The target is the protein component of ribonuclease P from Actinomycetes, part of the enzyme that trims precursor tRNAs. The site is an exposed strand edge, flanked by hydrophobic patches and helices rich in arginine.

Target sequence: MLPAHARLRRREDFTRVLRSGNRAGRSTLVVHATLGGASNDAGPTENSVRAGFVVSKAVGNAVIRHRVARQLRHLVRDRLSQLPPGSTVVVRALPAAADQTSETLGRDLDGAFRRILKARR

The binder is a 67-residue miniprotein, starting from this sequence: SEEEEQDYFERFFAENMVAVAVPEKEAERLLNMPEGDDKFFKLLFRFFKKDPKEFKRFRKAVKAAKQ

Co-folded model of the target and the binder:
């Protein structure tokens, strides 16, 4: 059973990400992020960065969309340490993400993260 | 209940790197909504339920969490 307080903080965190305008767009994806958390939910484990994905249906059929989601999930997982603890990230896969290599998606993701980290003011 | 699943989905989405397929027009609206997350997660869960493989995994996670 998930704690009620964690549920409420997750909702507010994602709303803040969407409203803050901390976003960086690349050709295959857009990253929305709030860097670092005001949350006091430091849980027993550190699990300090949270991520989610929105995949445009224009990316392709279900097979293609699941492939893109899997690629992005692995790429983000490998890069979580680049973000400050408590960060919340939503990645939107754009139609151009279809049939892209993980290398191309990774370059776009890195570029978006770099831009967001520089603009964290 | 469906309301309980809706509430659990918000945490599930945040903690499991969930991907949700959304029509392009809705994806832009979702990520630029100025209003608040009540509409965000409600709409996102509606689209999430349309993916039977992912929804089946979600339902299993809900059952396991209640044990």
């Amino acid at each position: 059973m998930l704690p009620a307080h964690a549920r409420l903080r997750r909702r507010e965190d994602f709303t803040r990400v969407l409203r803050s305008g901390n976003r960086a767009g690349r050709s295959t994806l857009v990253v929305h992020a709030t860097l670092g958390g005001a949350s006091n939910d430091a849980g027993p484990t550190e699990n300090s960065v949270r991520a989610g994905f929105v995949v445009s249906k224009a990316v392709g059929n279900a097979v293609i969309r699941h492939r893109v989601a899997r690629q992005l999930r692995h790429l983000v997982r490998d890069r979580l340490s680049q973000l400050p603890p408590g960060s919340t990230v939503v990645v939107r896969a754009l139609p151009a993400a279809a049939d892209q290599t993980s290398e191309t998606l990774g370059r776009d993701l890195d570029g978006a993260f770099r831009r967001i980290l520089k603009a964290r003011r | 209940s469906e309301e309980e699943e809706q509430d659990y989905f918000e945490r599930f989405f945040a903690e499991n790197m969930v991907a949700v397929a959304v029509p392009e027009k809705e994806a832009e609206r979702l990520l630029n909504m100025p209003e608040g997350d009540d509409k965000f997660f409600k709409l996102l869960f509606r689209f999430f339920k349309k993916d039977p493989k992912e929804f089946k995994r979600f339902r299993k996670a809900v059952k396991a969490a209640k044990q």

Its short strand pairs with the target backbone from F53 to K57, its helices cover target F14 and L18, and its M17 reaches toward target R77 and L80. All structures and effects here are computed, and none has been confirmed by experiment.

Each step swaps binder residues in the parent, the best design so far. Only steps predicted to be beneficial carry forward.

Problem: Binder A14 rests on target F14, and binder D37 grazes target T15. What do A14L and D37P do together?

Solution: The pair is predicted to be deleterious. The variant has no reliable pose, so contacts cannot explain why.

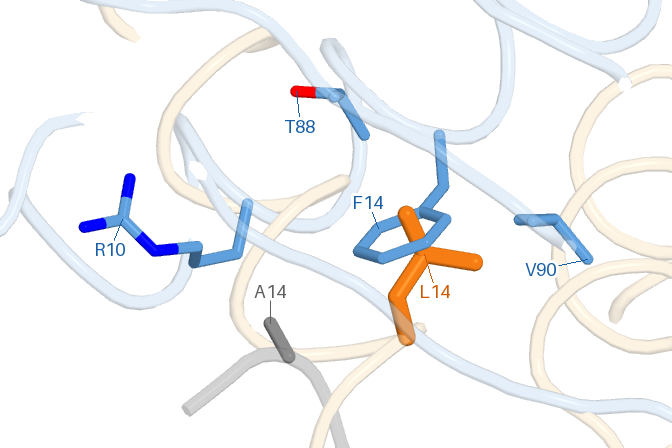
A14L overlaid on the parent's pose, with the old side chain gray, the new one orange, and target R10, F14, T88 and V90 blue. Each close-up shows one of several predicted models, with close polar atoms joined by dashes; the discussion ignores those that don't recur across predictions.

Problem: Binder F47, in the third helix, has no lasting contact with the target. Does F47E matter?

Solution: It is predicted to be beneficial and joins the parent. E47 forms a salt bridge with target K57, probably putting an idle position to work against a basic surface.

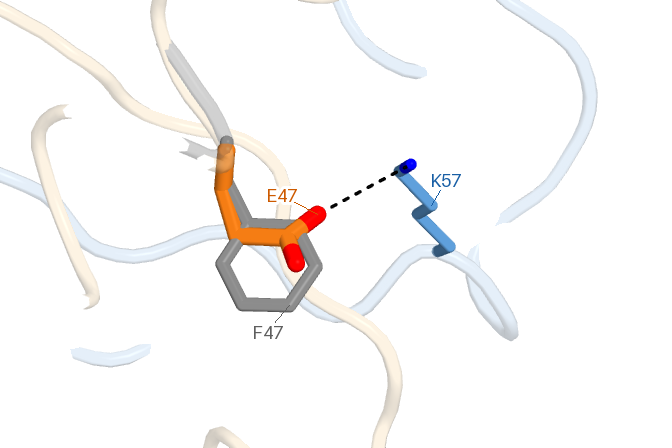
F47E beside target K57.

Problem: Binder V22 packs against target V54 and shares backbone hydrogen bonds with V55 and K57, while binder E35 brushes target R19. What follows from V22R with E35H?

Solution: The prediction is strongly deleterious, with no dependable pose. A long, charged arginine may disrupt the strand pairing, though E35H could contribute.

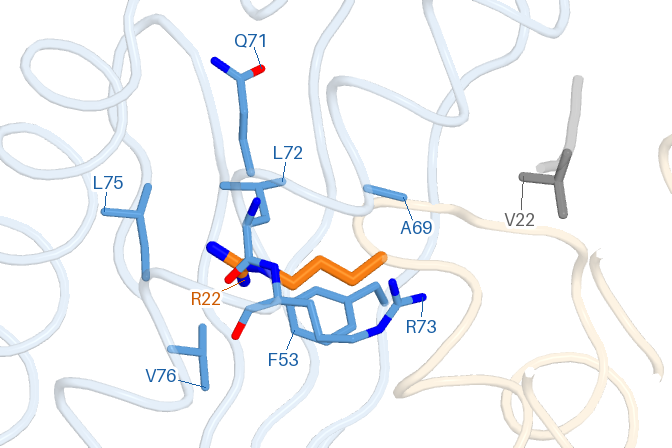
V22R overlaid on the parent's pose, with target F53, L72, R73 and V76.

Problem: Binder A21 lies against target K57 and R65, and binder F41 against target R11 and F14. How do A21R and F41E fare?

Solution: They are predicted to be strongly deleterious, leaving the binder's placement uncertain. Either could be responsible: one brings positive charge to basic neighbours, and the other puts a carboxylate against an aromatic ring.

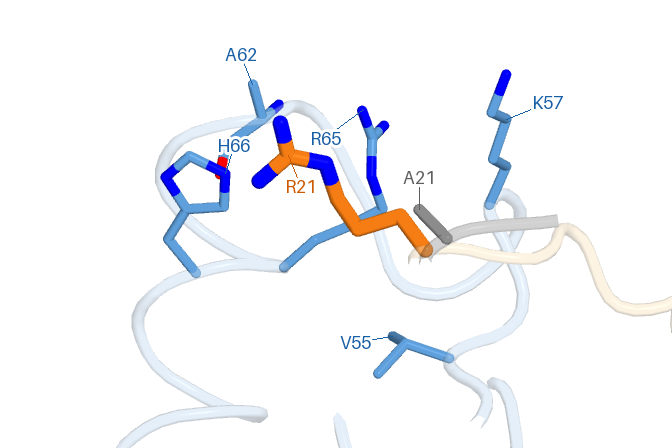
A21R overlaid on the parent's pose, near target V55, K57 and R65.

Problem: In this parent, binder R11 has no stable partner, and binder V18 bonds through its backbone to target F53. What about R11E with V18K?

Solution: A large deleterious effect is predicted. No convincing complex emerges, and the old contacts do little to explain it.

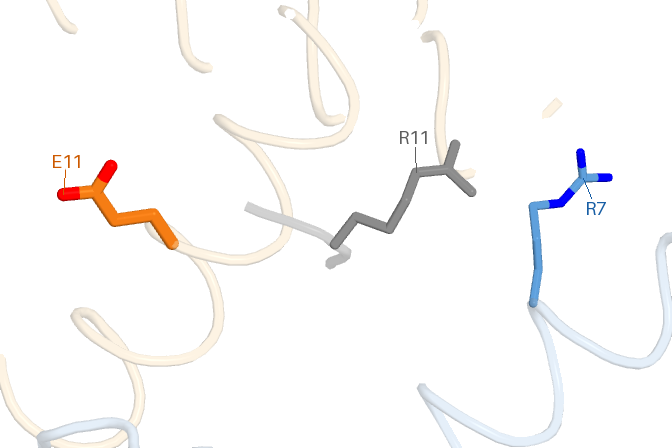
R11E overlaid on the parent's pose, near target R7.

Problem: Binder E10 makes a salt bridge with target R11, and binder F41 leans on target R11 and F14. What happens with E10A and F41L?

Solution: This step is predicted to be strongly beneficial, and both swaps stay. A10 now touches target F14, while L41 keeps both of its partners. Binder F13, A14 and E15 gain contacts with target F53, A51 and R50, respectively. The smaller side chains may let the first helix settle closer, though their contributions cannot be separated.

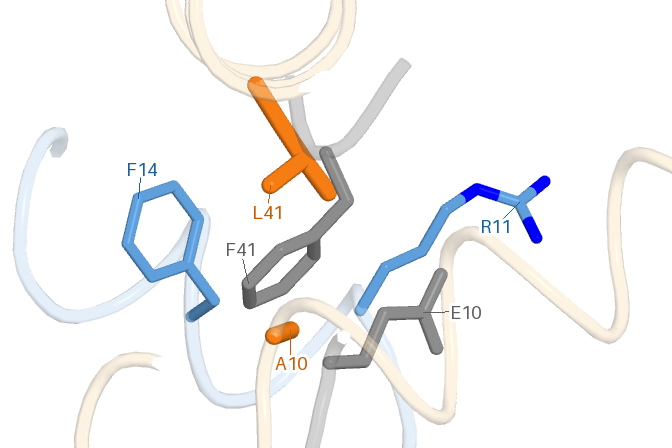
F41L and E10A with target R11 and F14.

Problem: Binder V20 pairs with the backbone of target F53 and V55. Binder E24 hydrogen-bonds to target S56 and touches P95. Where do V20F and E24S lead?

Solution: Their predicted effect is strongly deleterious. F20 keeps the pairing and adds target V54, but S24 loses the hydrogen bond and P95, and binder M17 loses packing against target A51 and L80. Those losses may outweigh the added contacts.

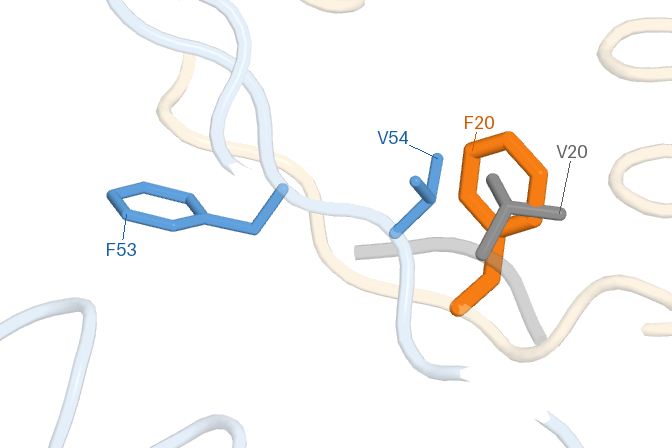
V20F with target F53 and V54.

Problem: Binder E28 forms a salt bridge with target R92, and binder L44 covers target F14 and V54. What do you expect of E28R with L44I?

Solution: The combination is predicted to be strongly deleterious and yields no trustworthy pose. Repulsion from target R92 is plausible, as is a poor fit for the beta-branched isoleucine.

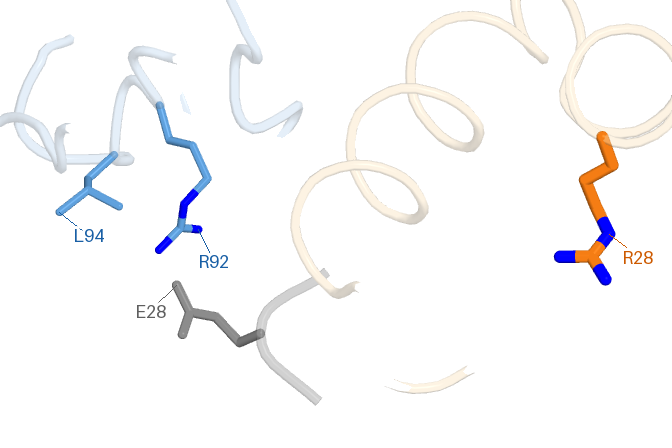
E28R overlaid on the parent's pose, near target R92 and L94.

Problem: Binder V18 bonds to the backbone of target F53, and binder L31 sits against target L18 and R92. How do the polar swaps V18S and L31Q compare?

Solution: They are predicted to be deleterious. S18 keeps the backbone bond, and Q31 hydrogen-bonds to target R92 but leaves L18. Binder D37 also loses target T15. The new bond may not repay the lost packing.

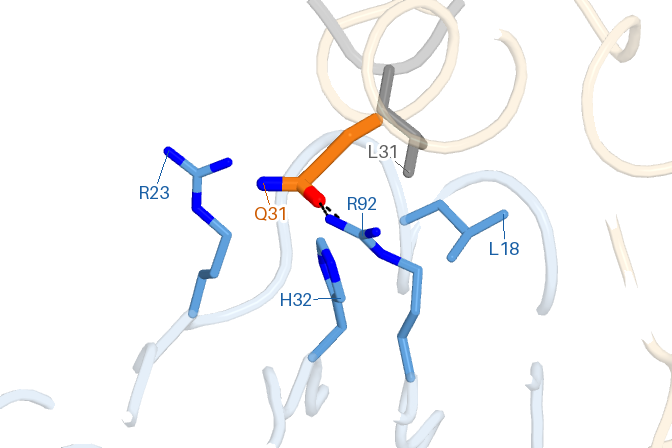
L31Q among target L18, R23, H32 and R92.

Problem: Binder E15 lies along target R50, while binder V18 holds its backbone bond to target F53. What comes of E15V and V18F?

Solution: The predicted result is deleterious. Both contacts persist, but binder M17 loses its backbone bond to target A51, and binder F40 leaves target V54. Other packing is gained, so the cause is unclear.

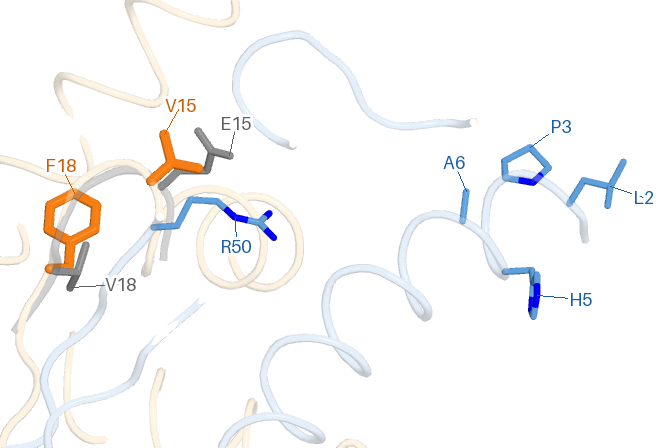
V18F and E15V with target L2, P3, H5 and R50.

Problem: Binder D7 has a salt bridge to target R11, and binder A21 touches target K57 and R65. How much do D7E and A21V change?

Solution: A great deal: they are predicted to be strongly deleterious. E7 only skims target L8 and R11, while V21 keeps its neighbours. The lost bridge or crowding at the strand may be to blame, despite a new bridge from binder E15 to target R10.

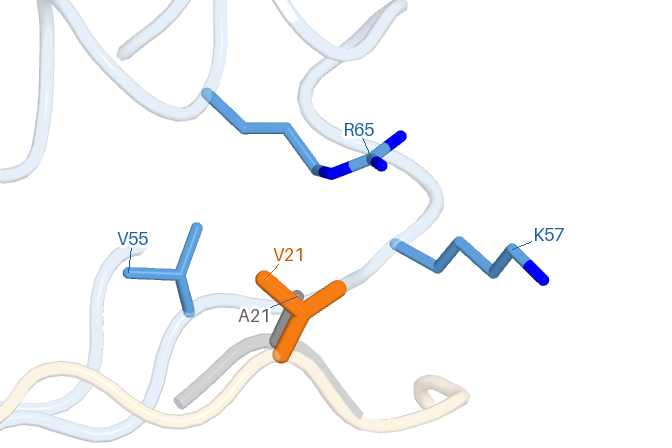
A21V with target V55, K57 and R65.

Problem: Binder M17 nestles among target A51, F53, R73, R77 and L80, and binder D38 pairs with the charge of target R11. What do M17V and D38Q bring?

Solution: The step is predicted to be strongly deleterious. V17 touches only target F53 and R73 and loses both of its backbone hydrogen bonds, while Q38 gives up the salt bridge. Valine seems too short for this pocket, although the missing charge may also count.

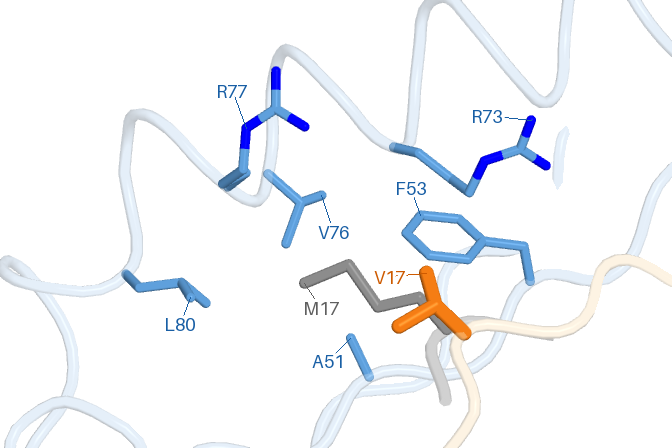
M17V with target A51, F53, R73, R77 and L80.

Problem: Binder A14 now bonds to the backbone of target A51, and binder D37 touches target T15 and makes a salt bridge with R19. What do A14L and D37P do in this parent?

Solution: Here they are predicted to be beneficial, and both are kept. L14 retains the bond and adds target F14 and T88. P37 gives up the bridge but lies against target T15, L18 and R19, and binder F40 gains target F14. The same pair was unfavourable at the start, so its value depends on the intervening swaps, perhaps because E10A and F41L make room.

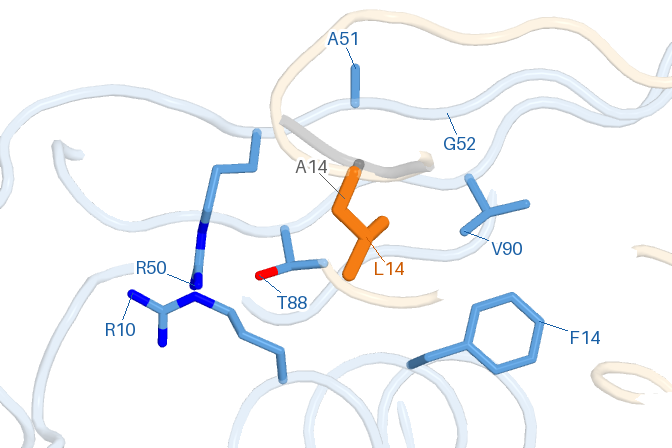
A14L with target F14, A51, T88 and V90.

Problem: Binder F13 lies on target F14, G52 and F53. What does the added hydroxyl of F13Y do?

Solution: On its own, it is predicted to be strongly deleterious, with no well-defined pose. The ring probably occupies a snug space that offers a hydroxyl neither room nor a partner.

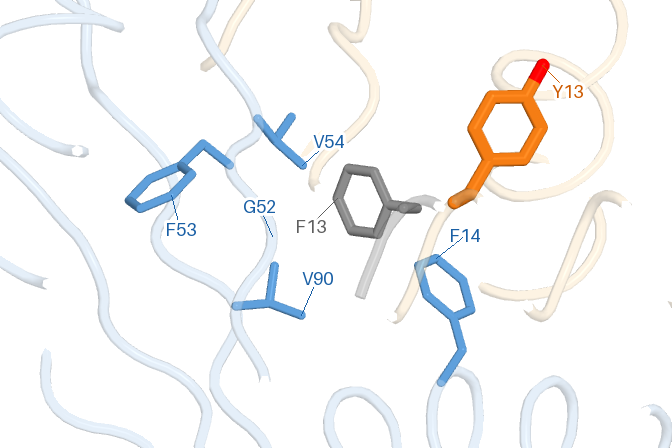
F13Y overlaid on the parent's pose, near target F14, G52 and F53.

Problem: Binder M17 fills the pocket by target F53, R77 and L80, and binder L31 meets target L18 and R92. What is the effect of M17W with L31D?

Solution: It is predicted to be roughly neutral. W17 keeps most pocket contacts, adds target V76 and hydrogen-bonds to the backbone of V49. D31 trades its packing for salt bridges with target R23 and R92, and binder F40 loses target F14. Gains and losses may cancel, and the parent stands.

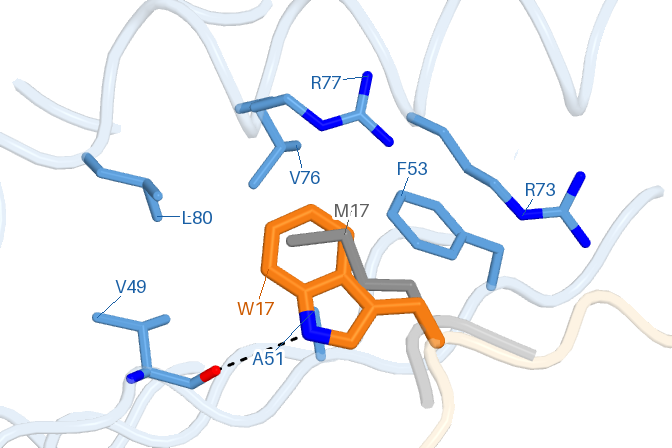
M17W with target V49, F53, V76, R77 and L80.

Problem: Binder A10 sits against target R11 and F14. How does A10F fare?

Solution: The swap is predicted to be deleterious. F10 keeps only target F14, and binder Q6, P37 and F40 lose contacts with target R11, T15 and F14, respectively. The ring likely nudges the neighbouring helices out of place.

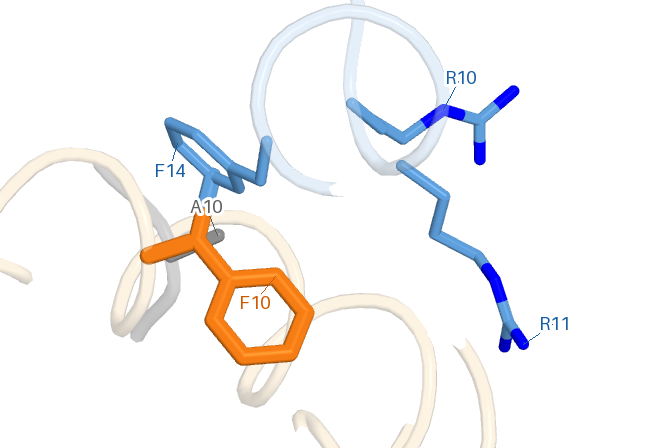
A10F with target R10, R11 and F14.

Problem: Binder V20 meets target F53 and V55 through backbone hydrogen bonds. Does V20D make a difference?

Solution: The prediction is strongly deleterious, and the binder finds no clear placement. Aspartate is a poor strand former and is costly to shield from water, so it may undermine the pairing.

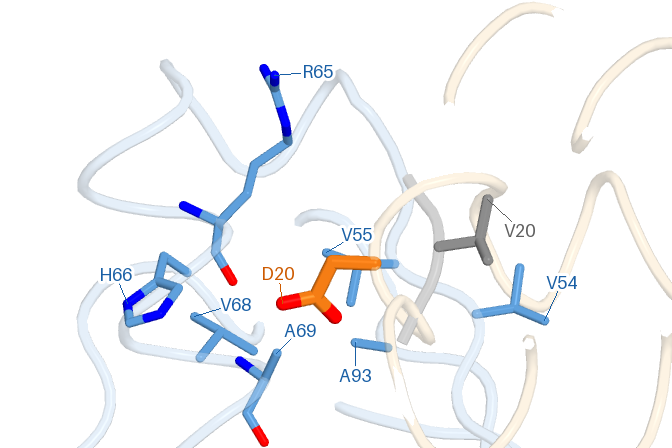
V20D overlaid on the parent's pose, near target V54, V55, R65 and A69.

Problem: Binder F13 contacts target F14, G52 and F53, while binder K66 just reaches target M1. What results from F13V and K66L?

Solution: Together they are predicted to be deleterious. V13 scarcely reaches target F14, A51 and G52, and L66 has no regular partner. Binder E3 and E15 also lose target R11 and R50. Removal of the ring is the likelier cause.

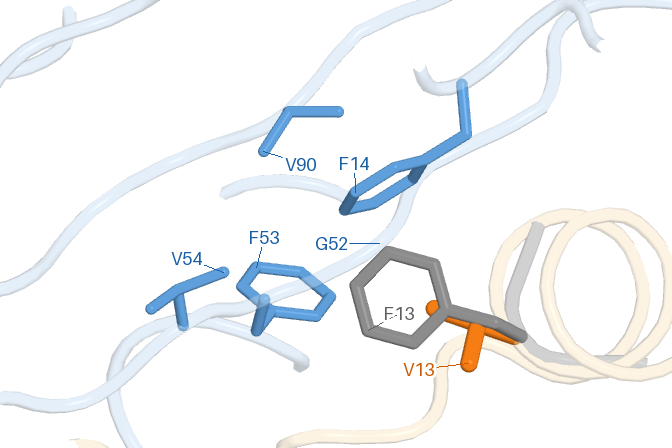
F13V with target F14, G52, F53 and V54.

Problem: Binder Q6 hydrogen-bonds to target R11, and binder E24 rests on target S56 and P95. What about Q6L with E24Q?

Solution: The pair is predicted to be beneficial and is retained. L6 only grazes target R11, while Q24 keeps its packing and gains a hydrogen bond to target S56. That bond may explain the gain, but neither swap is tested alone.

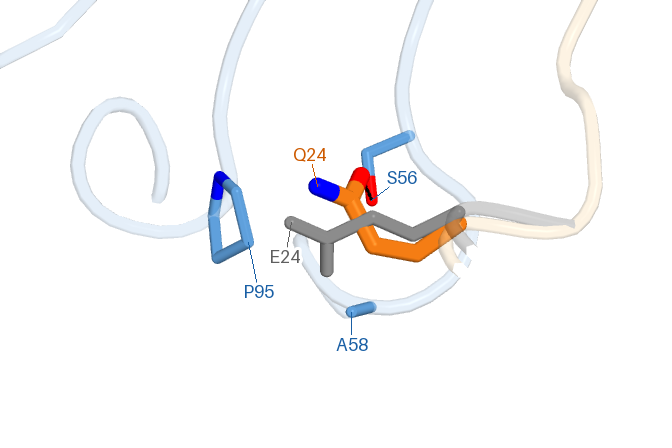
E24Q with target S56, A58 and P95.

The best design carries Q6L, E10A, A14L, E24Q, D37P, F41L and F47E. It is predicted to be far better than the start, with a confidently modelled interface.

Final sequence: SEEEELDYFARFFLENMVAVAVPQKEAERLLNMPEGPDKFLKLLFREFKKDPKEFKRFRKAVKAAKQ

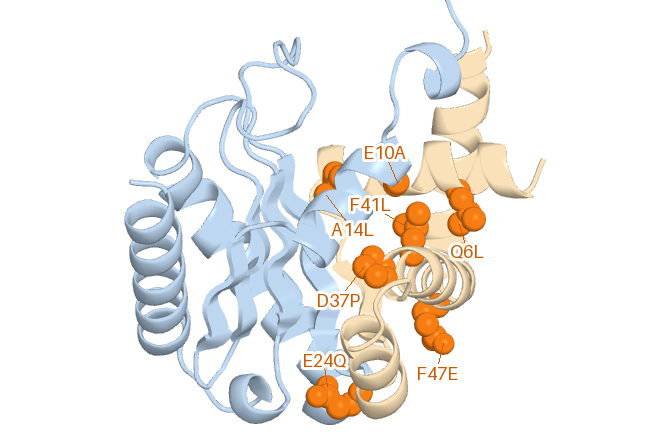
The final complex, with the target pale blue, the binder pale orange and side chains that differ from the start as orange spheres.

What, then, does this target want? The predictions favor backbone pairing from binder residues 17 to 22 along target A51 to K57, with valines at binder positions 20 and 22 and alanine at 21. Binder position 17 suits a large hydrophobic side chain that reaches target L80: methionine, or possibly tryptophan. Around target F14, they favor a close fit of binder F13, L14, F40, L41 and L44 beside a small A10, with binder L31 and P37 covering target L18.

At the rim, the favored design offers E3 and D7 to target R11, E15 to target R10, E47 to target K57 and Q24 to target S56. The predictions argue against charge in the binder's strand, tyrosine or a small residue at 13, and bulk at 10. They also show that swaps rejected in one parent can suit another once their neighbours change.